Engineer: The target is a PTS EIIA type-1 domain-containing protein from Lactobacillaceae.

Target sequence: MFGFKKKSAESELKAPAAGKIIELAETKDPVFSTGAMGQGFGLDPTDGTIYAPISGTVSVVADTKHAIGIQTGDGLEVLLHLGIDTVELKGQFFELDVSKGQKVSASDRLGSMDLEQIKSKGYETTIMTVVTNSADKGIEVVPEPGTIEAGQTAAHLNQS

Starting nanobody: QVQLQESGGGLVQAGGSLRLSCTASGRTSSINAMGWFRQAPGKDREFVAAIYLRGGFTDNAGSVKGRFTISRDNAKNTVYLQMNSLKPEDTAVYYCAASRRYLAATAEEFDYWGQGTQVTVSS

Computed backbone of the complex, before any changes:
Amino acid sequence: MFGFKKKSAESELKAPAAGKIIELAETKDPVFSTGAMGQGFGLDPTDGTIYAPISGTVSVVADTKHAIGIQTGDGLEVLLHLGIDTVELKGQFFELDVSKGQKVSASDRLGSMDLEQIKSKGYETTIMTVVTNSADKGIEVVPEPGTIEAGQTAAHLNQS
Amino acid sequence: QVQLQESGGGLVQAGGSLRLSCTASGRTSSINAMGWFRQAPGKDREFVAAIYLRGGFTDNAGSVKGRFTISRDNAKNTVYLQMNSLKPEDTAVYYCAASRRYLAATAEEFDYWGQGTQVTVSS
């Protein structure tokens, strides 16, 4: 079976930033860490440039610029959440280069977060990447923990 | 079995303000997103704003960004749309909508709908 599993654009999530991939349960966000928002992974970024983890259409752009939703062609709903409790920053220290309705490819640049300023205000910069409808789609998200560059495979999407 | 009831519509002069309310009742524990759509005569419903209850953030359509604010009163299962700097182009029936999904952006992704409230902005 090795080498003949499903190979589609929706079989992987790419790293949205350079940094360290961690299990979602290890993040300090009490909602995401329990899986309440779906299966996914955390990333502790070393660089603030943010890239699309998957190809699709931008479906959600938070008014406070800390969260982006992407809907894939096969109906996965992927949320990229930049930092923990960062809605409280009211859009400060985030720049987004995309808008609702825009098509993106995996590893396209989405914008940036100012890691130093966010940390200086007392916020964690951990990025959560989750498939919010993973249960409905029968998808298991299997992260590859460890140090990673943006655009490399961060997690595999398996049919359960 | 979720019911949504809008209120607060009416006639207002350009540059004025209105606040719409939407109260949810019934089996509301399954609701993870609430929002507002609007429909002008002869046009399709268009997204106005949403609040994502689990994520705790909002999304406004570009045409209303900076003028409209969606907010929630958790204790009353009520969402509000504060509409400032109203323009004649904002004239429409405004519909409250709710979704069981954590994220919902299109009308097809909302499961429950109110009956609508008319907003008319005169020049």

Analyst: All structures and binding effects here are computed, and would take experiments to confirm.

Engineer: Numbering each chain sequentially, what does L103S do? The binder's Leu103, in CDR3, rests against the target's Leu79 and Thr132.

Analyst: It is predicted to destabilize the complex severely. No reliable pose emerges, but serine is probably too small and polar to cover that patch.

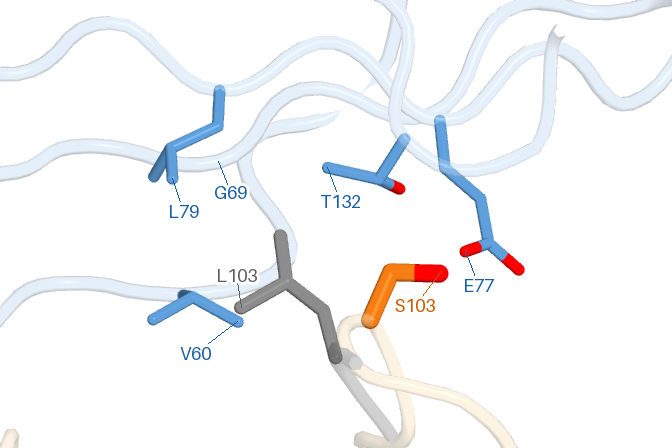
L103S laid onto the earlier pose near target Val60, Leu79 and Thr132, with the old side chain gray, the new one orange and target residues blue. Here and below, any dashes link polar atoms that lie close in one sampled model; the discussion ignores those that don't recur across predictions.

Engineer: And D59W, in CDR2? Asp59 forms a salt bridge with target Lys100 and a backbone hydrogen bond with target Asp63, whose like charge lies close.

Analyst: The modelled interaction gets much weaker, with no dependable placement. Tryptophan may be too bulky here.

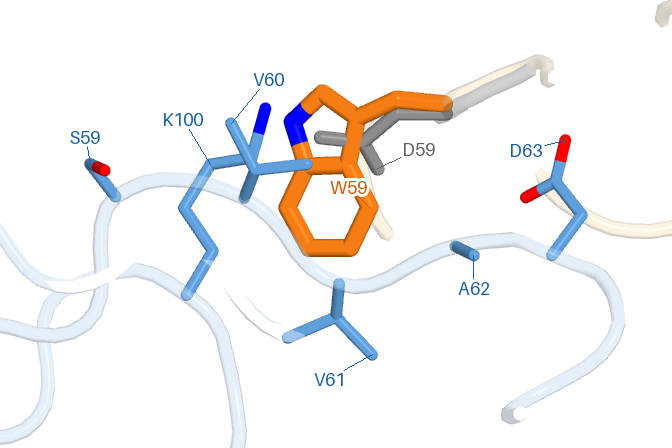
D59W laid onto the earlier pose, near target Asp63 and Lys100.

Engineer: What about Y52N? This CDR2 tyrosine lies against the target's Val60.

Analyst: Predicted stability drops sharply, and the pose is uncertain. Asparagine likely cannot replace the ring's broad contact with a nonpolar valine.

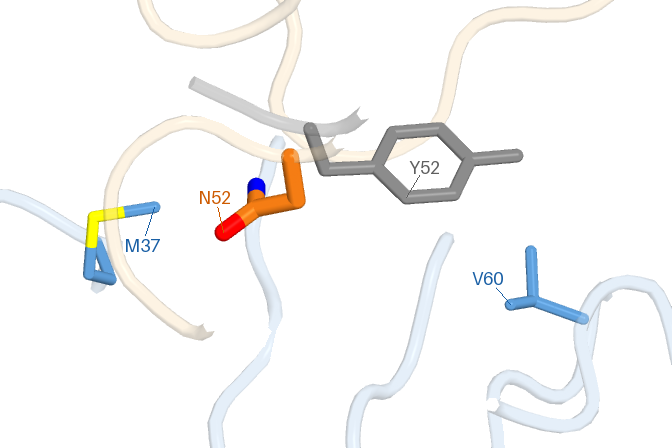
Y52N with target Met37 and Val60.

Engineer: Suppose D59R and L103S come together, replacing the aspartate beside target Asp63 and Lys100 and the leucine on target Leu79 and Thr132.

Analyst: The pair is predicted to destabilize the complex greatly, leaving no trustworthy pose. L103S does that alone, so arginine's own effect is unknown.

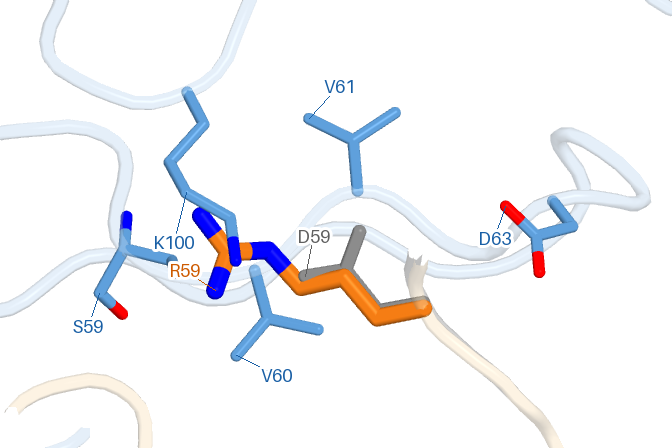
D59R laid onto the earlier pose, near target Val61, Asp63 and Lys100.

Engineer: How does F57M fare? Phe57, in CDR2, contacts the target's Val60, Ala62, His66 and Ala67.

Analyst: The modelled interaction becomes far weaker, without a convincing pose. Methionine is also hydrophobic, so the ring's flat, rigid shape probably matters.

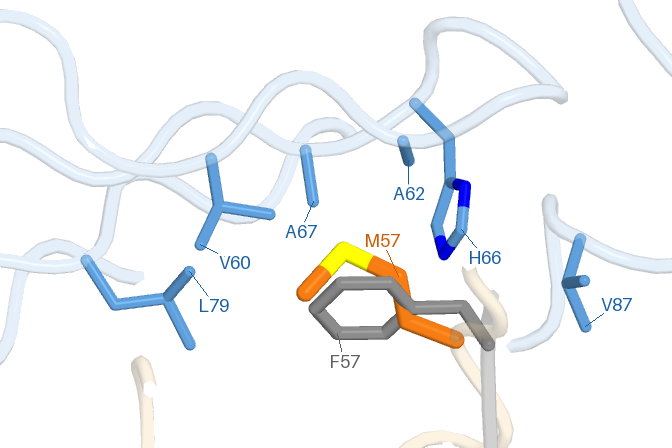
F57M with target Val60, Ala62, His66 and Ala67.

Engineer: Take Y102L with E109Q, both in CDR3. Tyr102 contacts target Ala36, Met37 and Thr132, and hydrogen-bonds to Ala36's backbone. Glu109 sits near the target's Glu77.

Analyst: Together they are predicted to stabilize the complex, making this mutant the current lead. Leu102 keeps Met37 and Thr132 but gives up Ala36, while Gln109 grazes target Gln71. Removing repulsion between the glutamates may help, but neither change appears alone, so neither can take the credit.

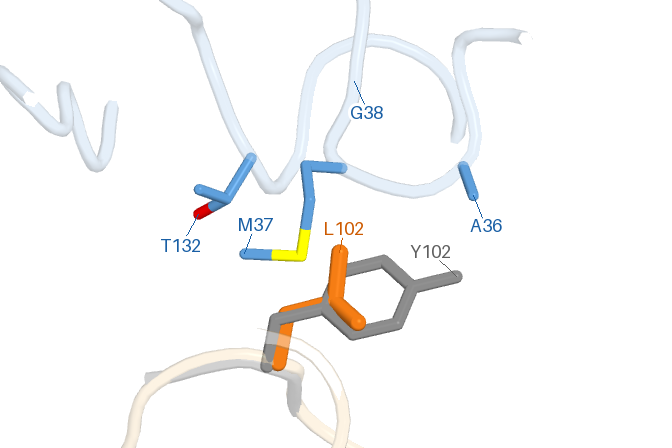
Y102L with target Ala36, Met37 and Thr132.

Engineer: On that lead, what about L103N, replacing the leucine against target Leu79 and Thr132?

Analyst: A much weaker modelled interaction follows, with no reliable pose. Asparagine is near leucine in size, which suggests that nonpolar character matters too.

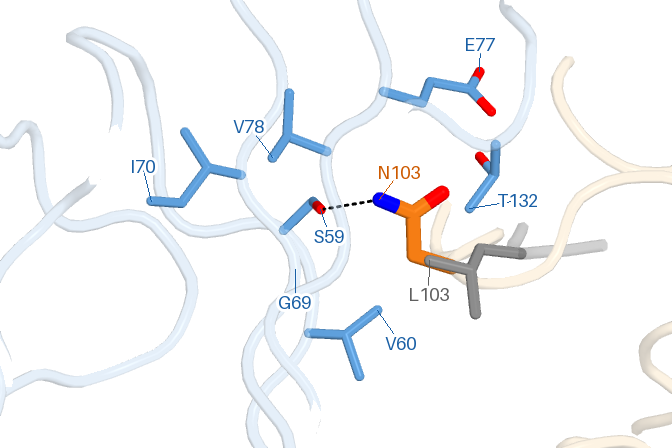
L103N with target Val60, Glu77 and Thr132.

Engineer: And L103V, against those same target residues?

Analyst: It is predicted to destabilize the complex heavily. Valine only brushes target Val60, Glu77 and Thr132, and binder Asp59 loses a hydrogen bond that it makes to target Val61's backbone in the current lead. Though nonpolar, valine seems too short to reach Leu79.

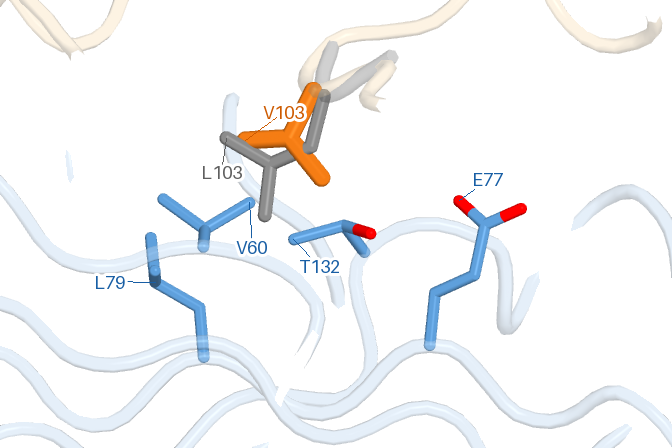
L103V with target Val60, Glu77, Leu79 and Thr132.

Engineer: What happens with G55L? This CDR2 glycine hardly meets the target's Met37.

Analyst: The modelled interaction gets stronger, and this becomes the current lead. Leu55 nestles against target Phe32, Met37 and Leu79, and binder Arg54 regains contact with Met37. Leucine likely buries hydrophobic surface that glycine leaves uncovered.

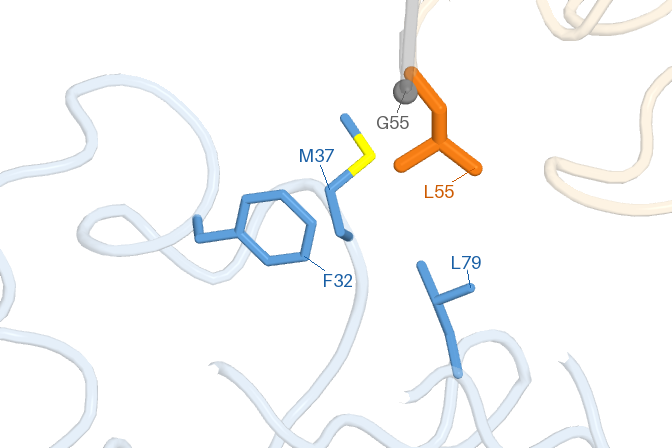
G55L with target Phe32, Met37 and Leu79.

Engineer: Next door is G56Y. That glycine just skims the target's Val87.

Analyst: Predicted stability is essentially unchanged, so the lead stays. Tyrosine also only skims Val87, and binder Leu55 slips off target Leu79. The ring apparently finds little to bury.

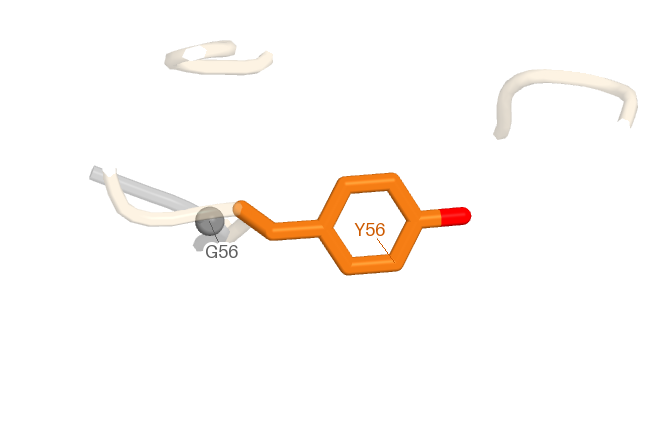
G56Y, with no target residue close enough to be drawn.

Engineer: Consider D59S. In the current lead, Asp59 contacts target Val60 and Val61 and hydrogen-bonds to Val61's backbone, alongside its Lys100 salt bridge and its backbone bond to the like-charged Asp63.

Analyst: This change is predicted to stabilize the complex, and it joins the lead. Of those contacts, serine keeps only the Val61 hydrogen bond. Binder Ala105 gains a backbone hydrogen bond with target Lys100, while Leu103 leaves target Thr132. Shedding the negative charge beside Asp63 plausibly outweighs losing the salt bridge.

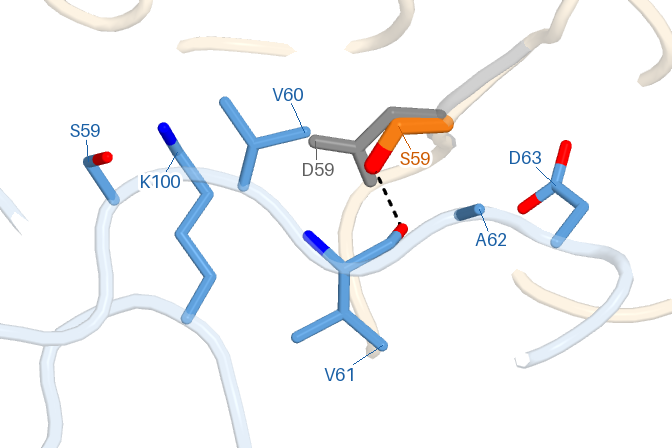
D59S with target Val60, Val61, Asp63 and Lys100.

Engineer: What does L103G do, now that the leucine sits on target Val60 and Leu79?

Analyst: It leaves the modelled interaction far weaker. Glycine scarcely reaches Val60, probably leaving a gap over both hydrophobic side chains.

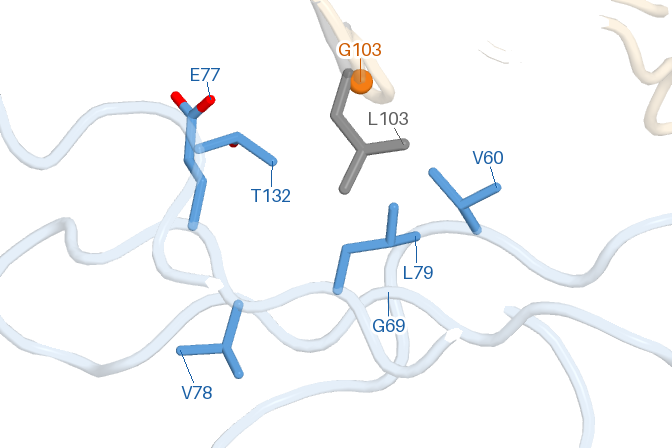
L103G with target Val60, Leu79 and Thr132.

Engineer: And R101S? Arg101, in CDR3, forms a salt bridge with the target's Glu77.

Analyst: The modelled interaction holds about level, and the lead keeps arginine. Serine makes no lasting target contact, but binder Gln109 switches its hydrogen bond from target Gln71 to Glu77. That may compensate, or the bridge may contribute little.

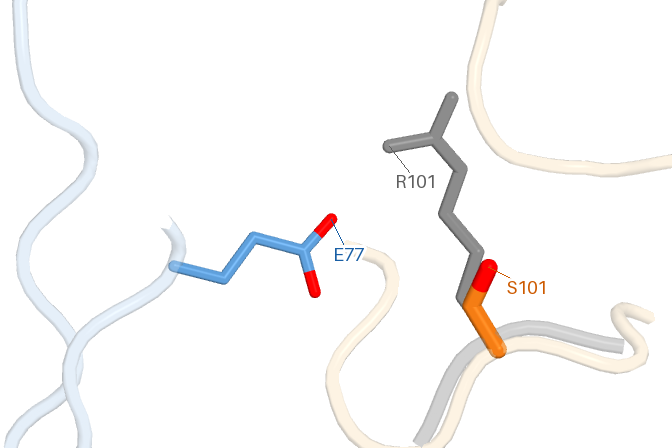
R101S with target Glu77.

Engineer: How about L103Y, again replacing the leucine on target Val60 and Leu79?

Analyst: The prediction is a strongly destabilized complex. Tyrosine touches target Met37, Val60, Leu79 and Thr132, yet the binder's Tyr52 loses Val60, Arg54 loses Met37 and Leu55 loses Leu79. The larger ring seems to gain its contacts by crowding out CDR2.

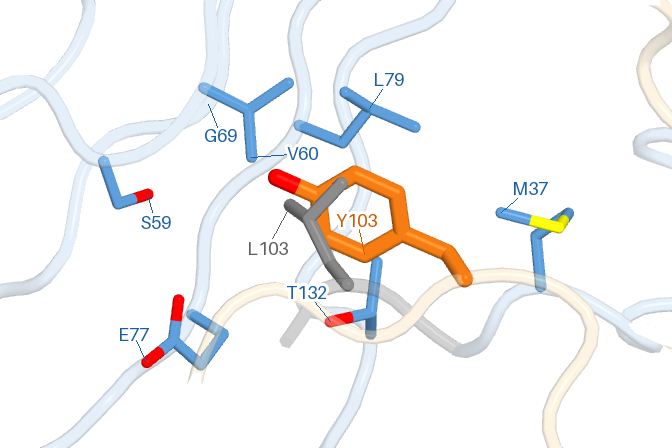
L103Y with target Met37, Val60, Leu79 and Thr132.

Engineer: What about S59I? The binder's Ser59 hydrogen-bonds to the backbone of target Val61.

Analyst: The modelled interaction gets weaker. Isoleucine leans on target Val60, binder Leu55 leaves target Leu79, and Gln109 gains a hydrogen bond to target Glu77. Isoleucine's side chain cannot bond to Val61, which probably costs more than its packing returns.

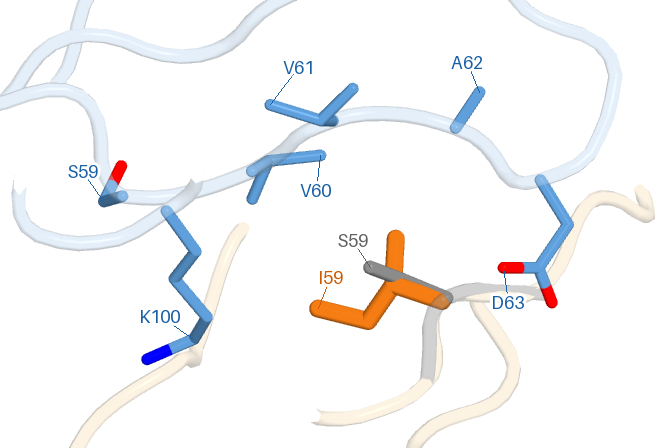
S59I with target Val60, Val61 and Asp63.

Engineer: And S59L, in place of that same serine bonded to target Val61?

Analyst: It is predicted to destabilize the complex markedly. Leucine contacts target Val60, Val61 and Lys100 and makes a backbone hydrogen bond with Asp63, but the Val61 bond goes. Binder Leu55 also loses target Leu79, and Leu103 loses Val60. Bulk here likely displaces the neighbouring hydrophobic contacts.

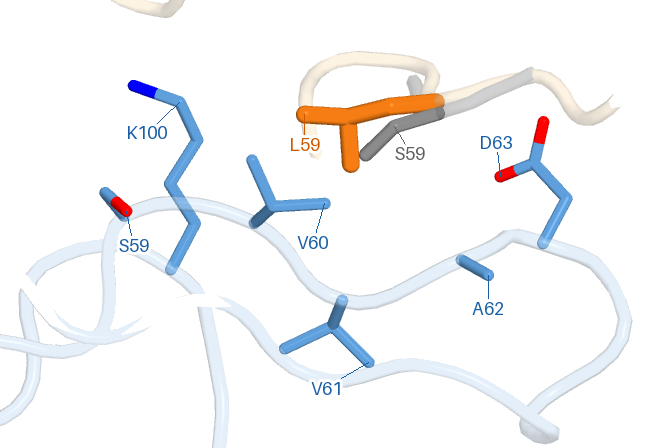
S59L with target Val60, Val61, Asp63 and Lys100.

Engineer: Which design comes out best overall?

Analyst: The one carrying G55L, D59S, Y102L and E109Q. Its modelled interaction is far stronger than the starting nanobody's, and its interface is predicted with confidence.

Final sequence: QVQLQESGGGLVQAGGSLRLSCTASGRTSSINAMGWFRQAPGKDREFVAAIYLRLGFTSNAGSVKGRFTISRDNAKNTVYLQMNSLKPEDTAVYYCAASRRLLAATAEQFDYWGQGTQVTVSS

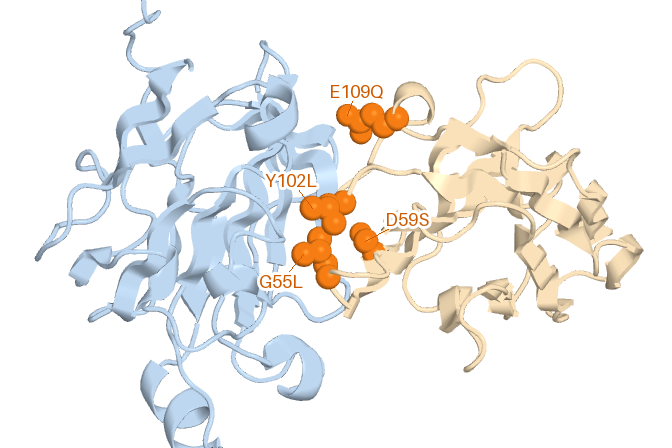
The whole final complex, with the target pale blue, the binder pale orange and side chains that differ from the start as orange spheres.

Engineer: What does this target want from a binder?

Analyst: The predictions favor well-fitted hydrophobic cover over the target's Met37, Val60 and Leu79. On the binder, that means keeping the rings of Tyr52 and Phe57 and having leucine at 55. Position 103 favors leucine over every smaller, polar or larger replacement tried.

At binder position 59, they favor a small, neutral side chain that hydrogen-bonds to target Val61's backbone. Beside it, binder Thr58 and Asn60 hydrogen-bond to target Asp63, though no mutant tests them. Leu102 and Gln109 are favored as a pair, while the changes tried at 56 and 101 make little difference.

The predictions argue against bulk at 59, against added contacts that displace existing ones, and probably against acidic side chains facing the target's Asp63 or Glu77.